# A nanobody against a bacterial DUF3788 protein

The target, a bacterial DUF3788 domain-containing protein: MAEIMALSYFDDEGKKPSDNDLAEALGKTKPFWDEIIKHIAGHNEPITEEWHFGGKNWGWTMRVVRKKRRILYLTPCDGCYTTGIILGGRAMEVVRQTDFPPEIVEIINSSKKYAEGTAIRLEIRTKENLEATKKLADIKIAN

The starting nanobody: DVQLVESGGGLVQPGGSLRLSCAASESKFSKRNMAWYRQGPGEQRELVAVITRSGITNYADSVKGRFTISRDNAKNMVYLLMSNLRPEDTAVYYCNRYPGIPWGQGTQVTVSS

Co-folded model of the target and the binder:
Amino acid sequence: MAEIMALSYFDDEGKKPSDNDLAEALGKTKPFWDEIIKHIAGHNEPITEEWHFGGKNWGWTMRVVRKKRRILYLTPCDGCYTTGIILGGRAMEVVRQTDFPPEIVEIINSSKKYAEGTAIRLEIRTKENLEATKKLADIKIAN
Amino acid sequence: DVQLVESGGGLVQPGGSLRLSCAASESKFSKRNMAWYRQGPGEQRELVAVITRSGITNYADSVKGRFTISRDNAKNMVYLLMSNLRPEDTAVYYCNRYPGIPWGQGTQVTVSS
């Protein structure tokens, strides 16, 4: 869990971030946050937003859950957010056969492997970052 | 418009101490999580220490117990007190927002006998 999360901007256990809090922190990247959630939700398969406080050193993070399966871990940051995803062996085989921008390939190749799967973490600052995240999420859902 | 200027680096003997300073020209400095990063010769830049806007600190394992990050919101300053320095601490040190993308010039720290 900790290996796929960044330090959250929201470190107060008593105050789960509101949508306005997210917009202020994420700035121009807030639409990308909204879009990845909408992407995973699909018309016929709603998602659950599970907020979790990981202690004072990690803060608030949000798990995007679909059909009881955790798809992404989102961490709000100052001017961006990060997304964490854990991919098993079948999913990683598909990833190896999928085109990604070179900097994303480097991140994937340097990601740590655990018993649960390969833990990939991306900072989302650009549309290109968001599109890579959509591909990874789709691969996880399908495998 | 936003500028971060690092200073305080230099040549120091193993076991010595230095205090790095970071001056920010930003009116919303108190709302920023701030960090020190470093980049050794031929290495990737790495996170050294973070101080959140609420004052919570985190350190890389390699510097725990030897380095202390602090901030002065009235002066828009971040500091890194480095004690018991080792040759492997030799690097250019950078101050930035956490997480940060634009980088300043940094300040060189060289630990050598």

The site was mostly loops: the target's N-terminal stretch from A6 to D11, K56 and N57, and a patch comprising C77, D78, C80 and R125, with T82 and E123 on strands. At the start, the binder's CDR1 reached target Y9 and D78, CDR2 met L7, Y9, D11 and K56, and CDR3 lay against L7, the cysteines and R125. Both chains are numbered sequentially, without an antibody numbering scheme.

All structures and outcomes here are computed predictions, plausible but untested by experiment.

## CDR3 against target L7

With Y98F, the binder was predicted to grip the target far more loosely than the starting design did. Binder Y98 had rested against target L7, and the mutant could not be placed reliably on the target. Phenylalanine lacks only the hydroxyl, so that group may have mattered, although the contact with L7 alone did not explain so large an effect.

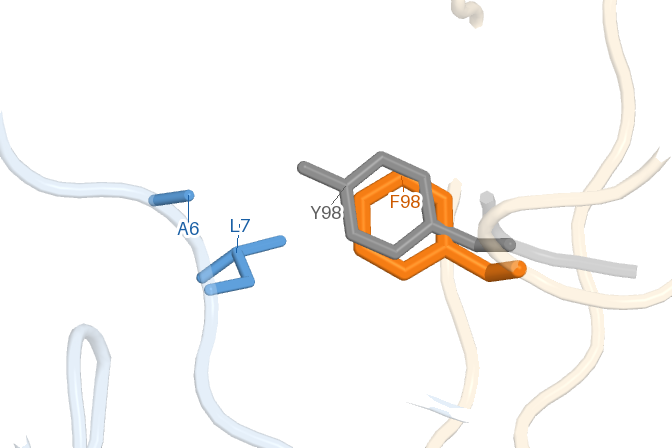
Binder edit Y98F near target A6 and L7, with the old side chain gray, the new one orange and target residues blue. Throughout, dashed lines are the polar contacts of just the one model drawn; the discussion ignores those that don't recur across predictions.

## CDR1 and CDR2 along the N-terminal stretch

When N33D was modeled, the complex was severely destabilized relative to the start. Binder N33, in CDR1, had only grazed target S8, Y9 and D78, and with aspartate no trustworthy binding arrangement emerged. A carboxylate was probably unwelcome so near the acidic D78.

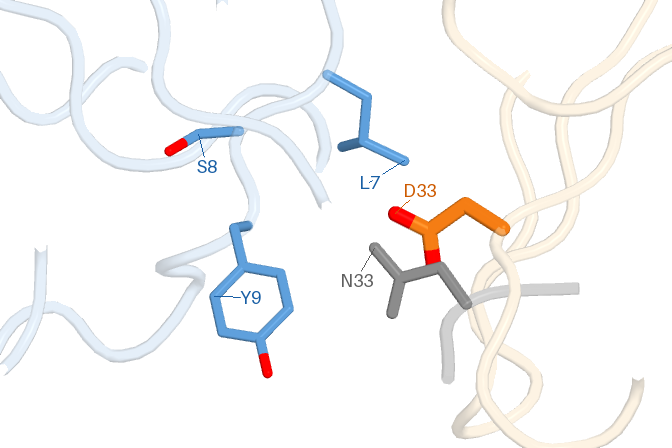
Binder edit N33D near target L7, S8 and Y9.

For N33H, the computed result was tighter binding than the starting design's. Histidine leaned on target L7 and hydrogen-bonded to the S8 backbone, apparently spanning a gap that asparagine had left. Elsewhere, binder T52 met L7, R97 met D78 and R53 formed a salt bridge with D11, while S54 lost its hydrogen bond to D11 and P99 its contact with C80. This mutant became the best design so far.

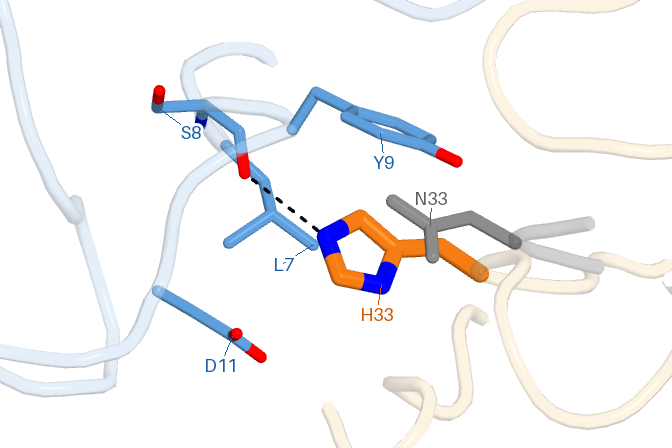
Binder edit N33H with target L7, S8, Y9 and D11.

As for R53K, in CDR2, predicted binding got better again, and the edit was kept. Lysine retained arginine's hydrogen bond to the target's Y9 backbone but gave up the close fit against Y9 and the salt bridge with D11. Binder S54 recovered its hydrogen bond to D11. The slimmer side chain may have left its neighbor more room, but these contacts did not clearly account for the gain.

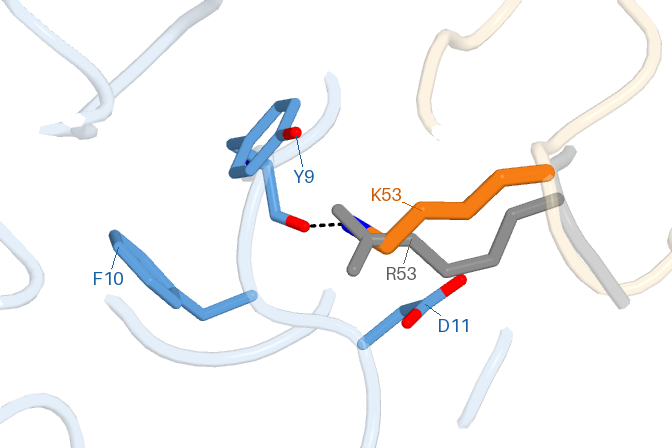
Binder edit R53K beside target Y9, F10 and D11.

N58E, also in CDR2, was a predicted step back from the best design so far. Binder N58 had merely brushed target I4 and N57, whereas glutamate hydrogen-bonded to N57. However, binder Y98 lost a hydrogen bond to the target's M5 backbone. The new bond perhaps failed to repay that loss and the cost of drawing a charge away from water.

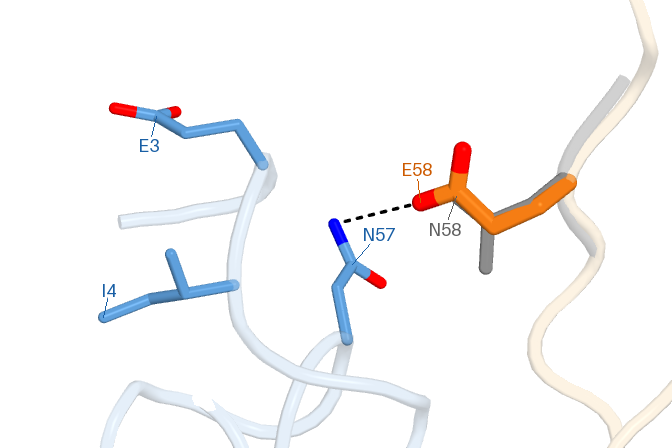
Binder edit N58E near target E3, I4 and N57.

## CDR3 from the N-terminal stretch to R125

Once Y98N was made, the expected grip was far looser than that of the best design so far, which carried N33H/R53K. In that design, binder Y98 lay against target L7 and hydrogen-bonded to the backbone of M5, A6 and L7. The mutant had no dependable position on the target. Asparagine can form hydrogen bonds, but it was presumably too short to make these and cover L7.

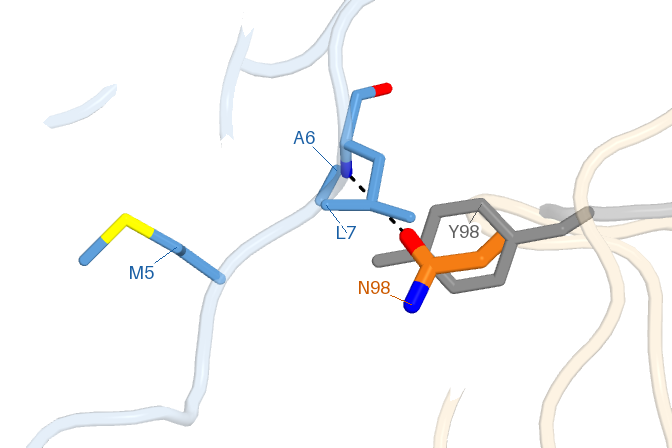
Binder edit Y98N beside target M5, A6 and L7.

Modeling Y98G also left the complex greatly destabilized. Glycine removed the side chain that had touched target L7 and bonded to the nearby backbone, and again the binder's placement was uncertain. Added flexibility in CDR3 may have compounded the loss.

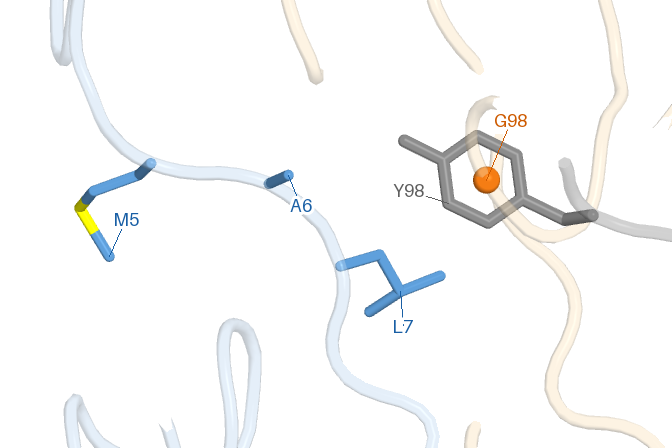
Binder edit Y98G beside target M5, A6 and L7.

Computed binding for Y98I was much weaker than for the best design so far. Isoleucine still touched target L7 but made none of tyrosine's hydrogen bonds, and the binder shifted. Binder T52 gained a hydrogen bond to D11, but K31 lost its backbone bond to Y9, and both P99 and I101 let go of R125. Hydrophobic contact alone seemed insufficient to hold the binder in register.

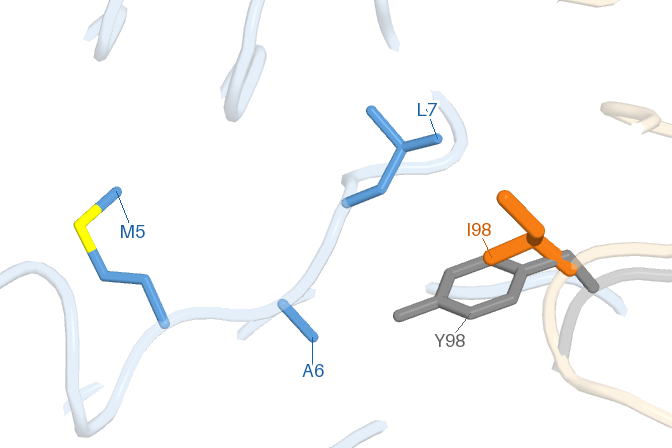
Binder edit Y98I beside target M5, A6 and L7.

When it came to Y98F, this time on the N33H/R53K background, predicted binding got worse, though less drastically than in the starting design. The ring settled against target I4 and L7, but the hydrogen bonds to the M5–L7 backbone were gone. That comparison suggested that tyrosine's hydroxyl contributed beyond what its ring supplied.

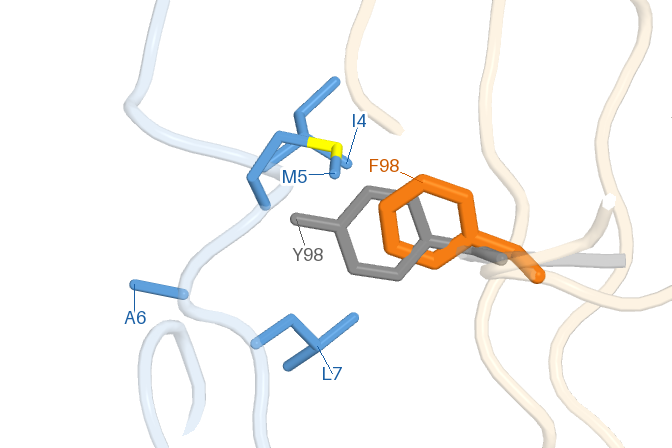
Binder edit Y98F with target I4, M5, A6 and L7.

P99L was a predicted improvement on the best design so far and was carried forward. Like proline, leucine nestled against target C77 and C80 and hydrogen-bonded through its backbone to R125, though it no longer touched E123. Binder R97 gained a hydrogen bond to the D78 backbone and was no longer close to the like-charged R125, while Y98 lost its bond to M5. Leucine suits a nonpolar cysteine surface, and removing proline's constraint may have let the loop sit more comfortably.

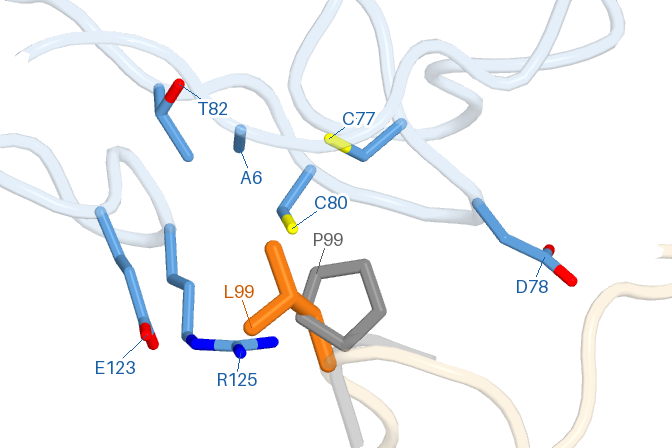
Binder edit P99L among target A6, C77, D78, C80, T82, E123 and R125.

With Y98E in place, the binder was predicted to hold on far more loosely than the new best design so far. Yet glutamate kept tyrosine's contacts with target A6 and L7, including the hydrogen bond to the L7 backbone, and binder L47 and L99 newly touched I4 and A6, respectively. The contacts did not explain the drop; replacing an aromatic ring with a charge in nonpolar surroundings was a plausible cause.

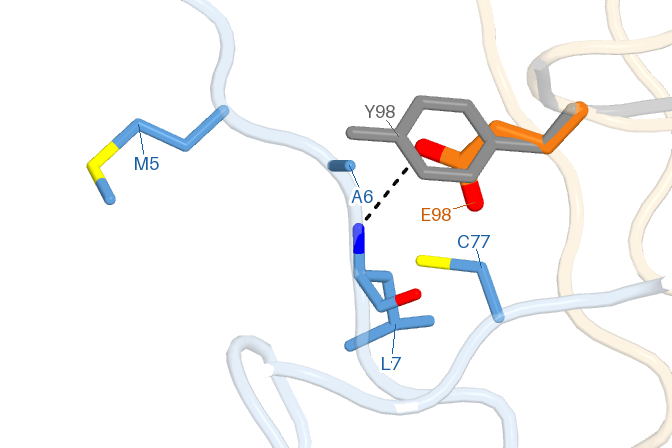
Binder edit Y98E near target M5, A6, L7 and C77.

When I101T was modeled, the stability of the complex was essentially unaffected, and the edit was not kept. Binder I101 had lain against target R125, which the smaller threonine hardly reached. That contact apparently contributed little.

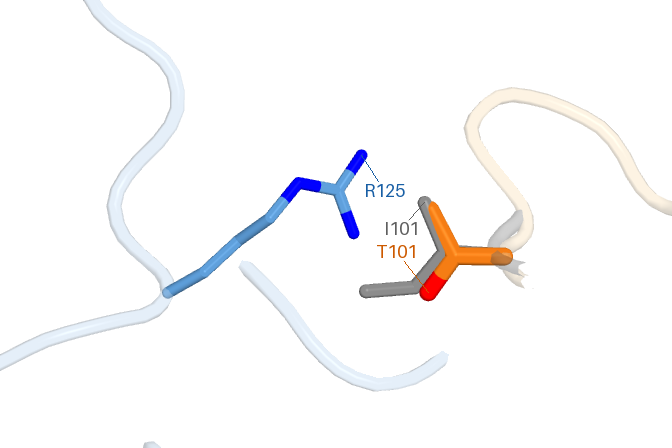
Binder edit I101T next to target R125.

Y98W gave weaker computed binding than the best design so far. Tryptophan preserved the contact with target L7 and the hydrogen bond to its backbone, but lost tyrosine's contact with A6. A ring with a hydrogen-bond donor thus seemed only a partial substitute, perhaps because the larger indole fitted less well.

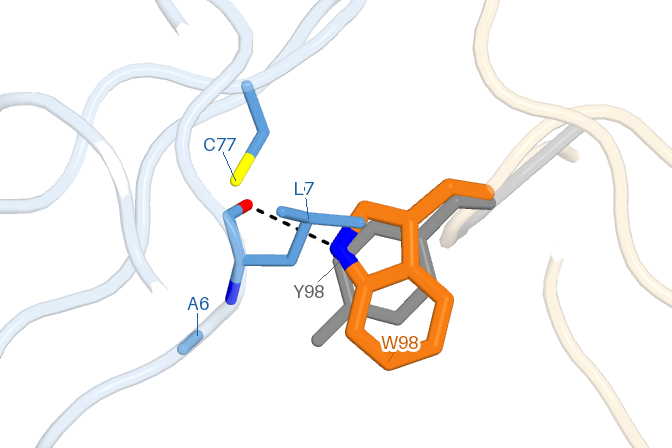
Binder edit Y98W near target A6, L7 and C77.

Turning to I101R, predicted binding got better, and this mutant became the best design so far. Arginine lay along target R125, as isoleucine had, and also formed a salt bridge with E123. That pairing apparently outweighed the closeness of the two positive charges. Since threonine had changed little, the benefit probably came from reaching the acid.

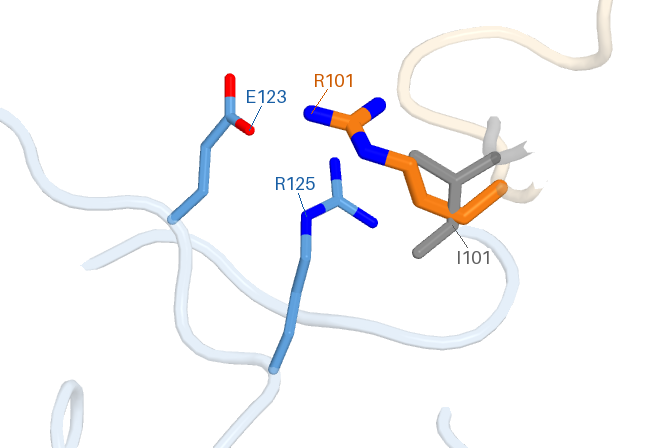
Binder edit I101R with target E123 and R125.

## CDR1 beside target L7 and S8

H33R was a large predicted setback from the best design so far. Arginine kept histidine's contact with target L7 and its bond to the S8 backbone, added contact with S8 and a bond to the N57 backbone, and lost touch with D11. Binder V50 met L7, and K53 traded its close fit against D11 for a salt bridge. However, both K31 and K53 lost their hydrogen bonds to Y9, suggesting that the long side chain disturbed this anchor.

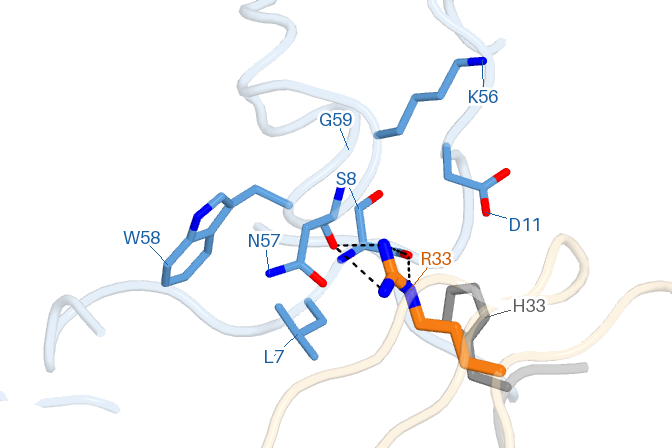
Binder edit H33R among target L7, S8, D11, K56, N57, W58 and G59.

## The interface as a whole

The best design overall carried N33H/R53K/P99L/I101R. It was predicted to bind far better than the start, and its interface was modeled with confidence.

Its sequence: DVQLVESGGGLVQPGGSLRLSCAASESKFSKRHMAWYRQGPGEQRELVAVITKSGITNYADSVKGRFTISRDNAKNMVYLLMSNLRPEDTAVYYCNRYLGRPWGQGTQVTVSS

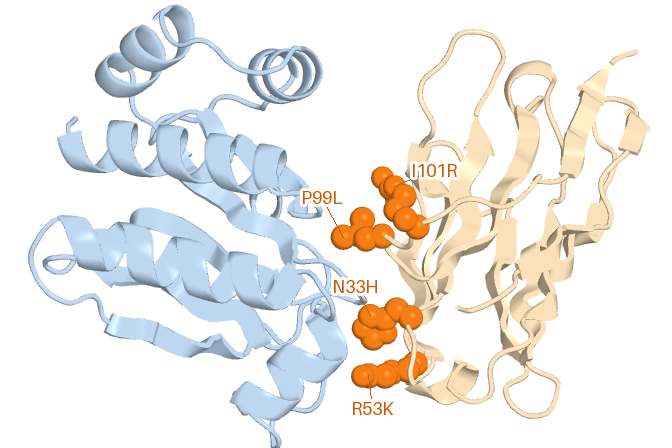
The final complex, with the target pale blue, the binder pale orange and the side chains changed by N33H/R53K/P99L/I101R as orange spheres.

The predictions favored a binder that covered target L7 while hydrogen-bonding to the backbone from L7 to Y9. Tyrosine at binder position 98 did both and beat every replacement tried, whether smaller, aliphatic, acidic or aromatic. Position 33 favored the compact, polar ring of histidine, and position 53 favored lysine over arginine, with binder K31 also holding Y9.

Across the site, the predictions favored leucine at binder position 99 against target C77 and C80, and arginine at 101 reaching E123. Binder R32 and R97 formed salt bridges with target D78, though neither was varied. The edits to avoid were acids at binder positions 33, 58 and 98, arginine at 33, and any of the tested departures from Y98, even those that brought new contacts.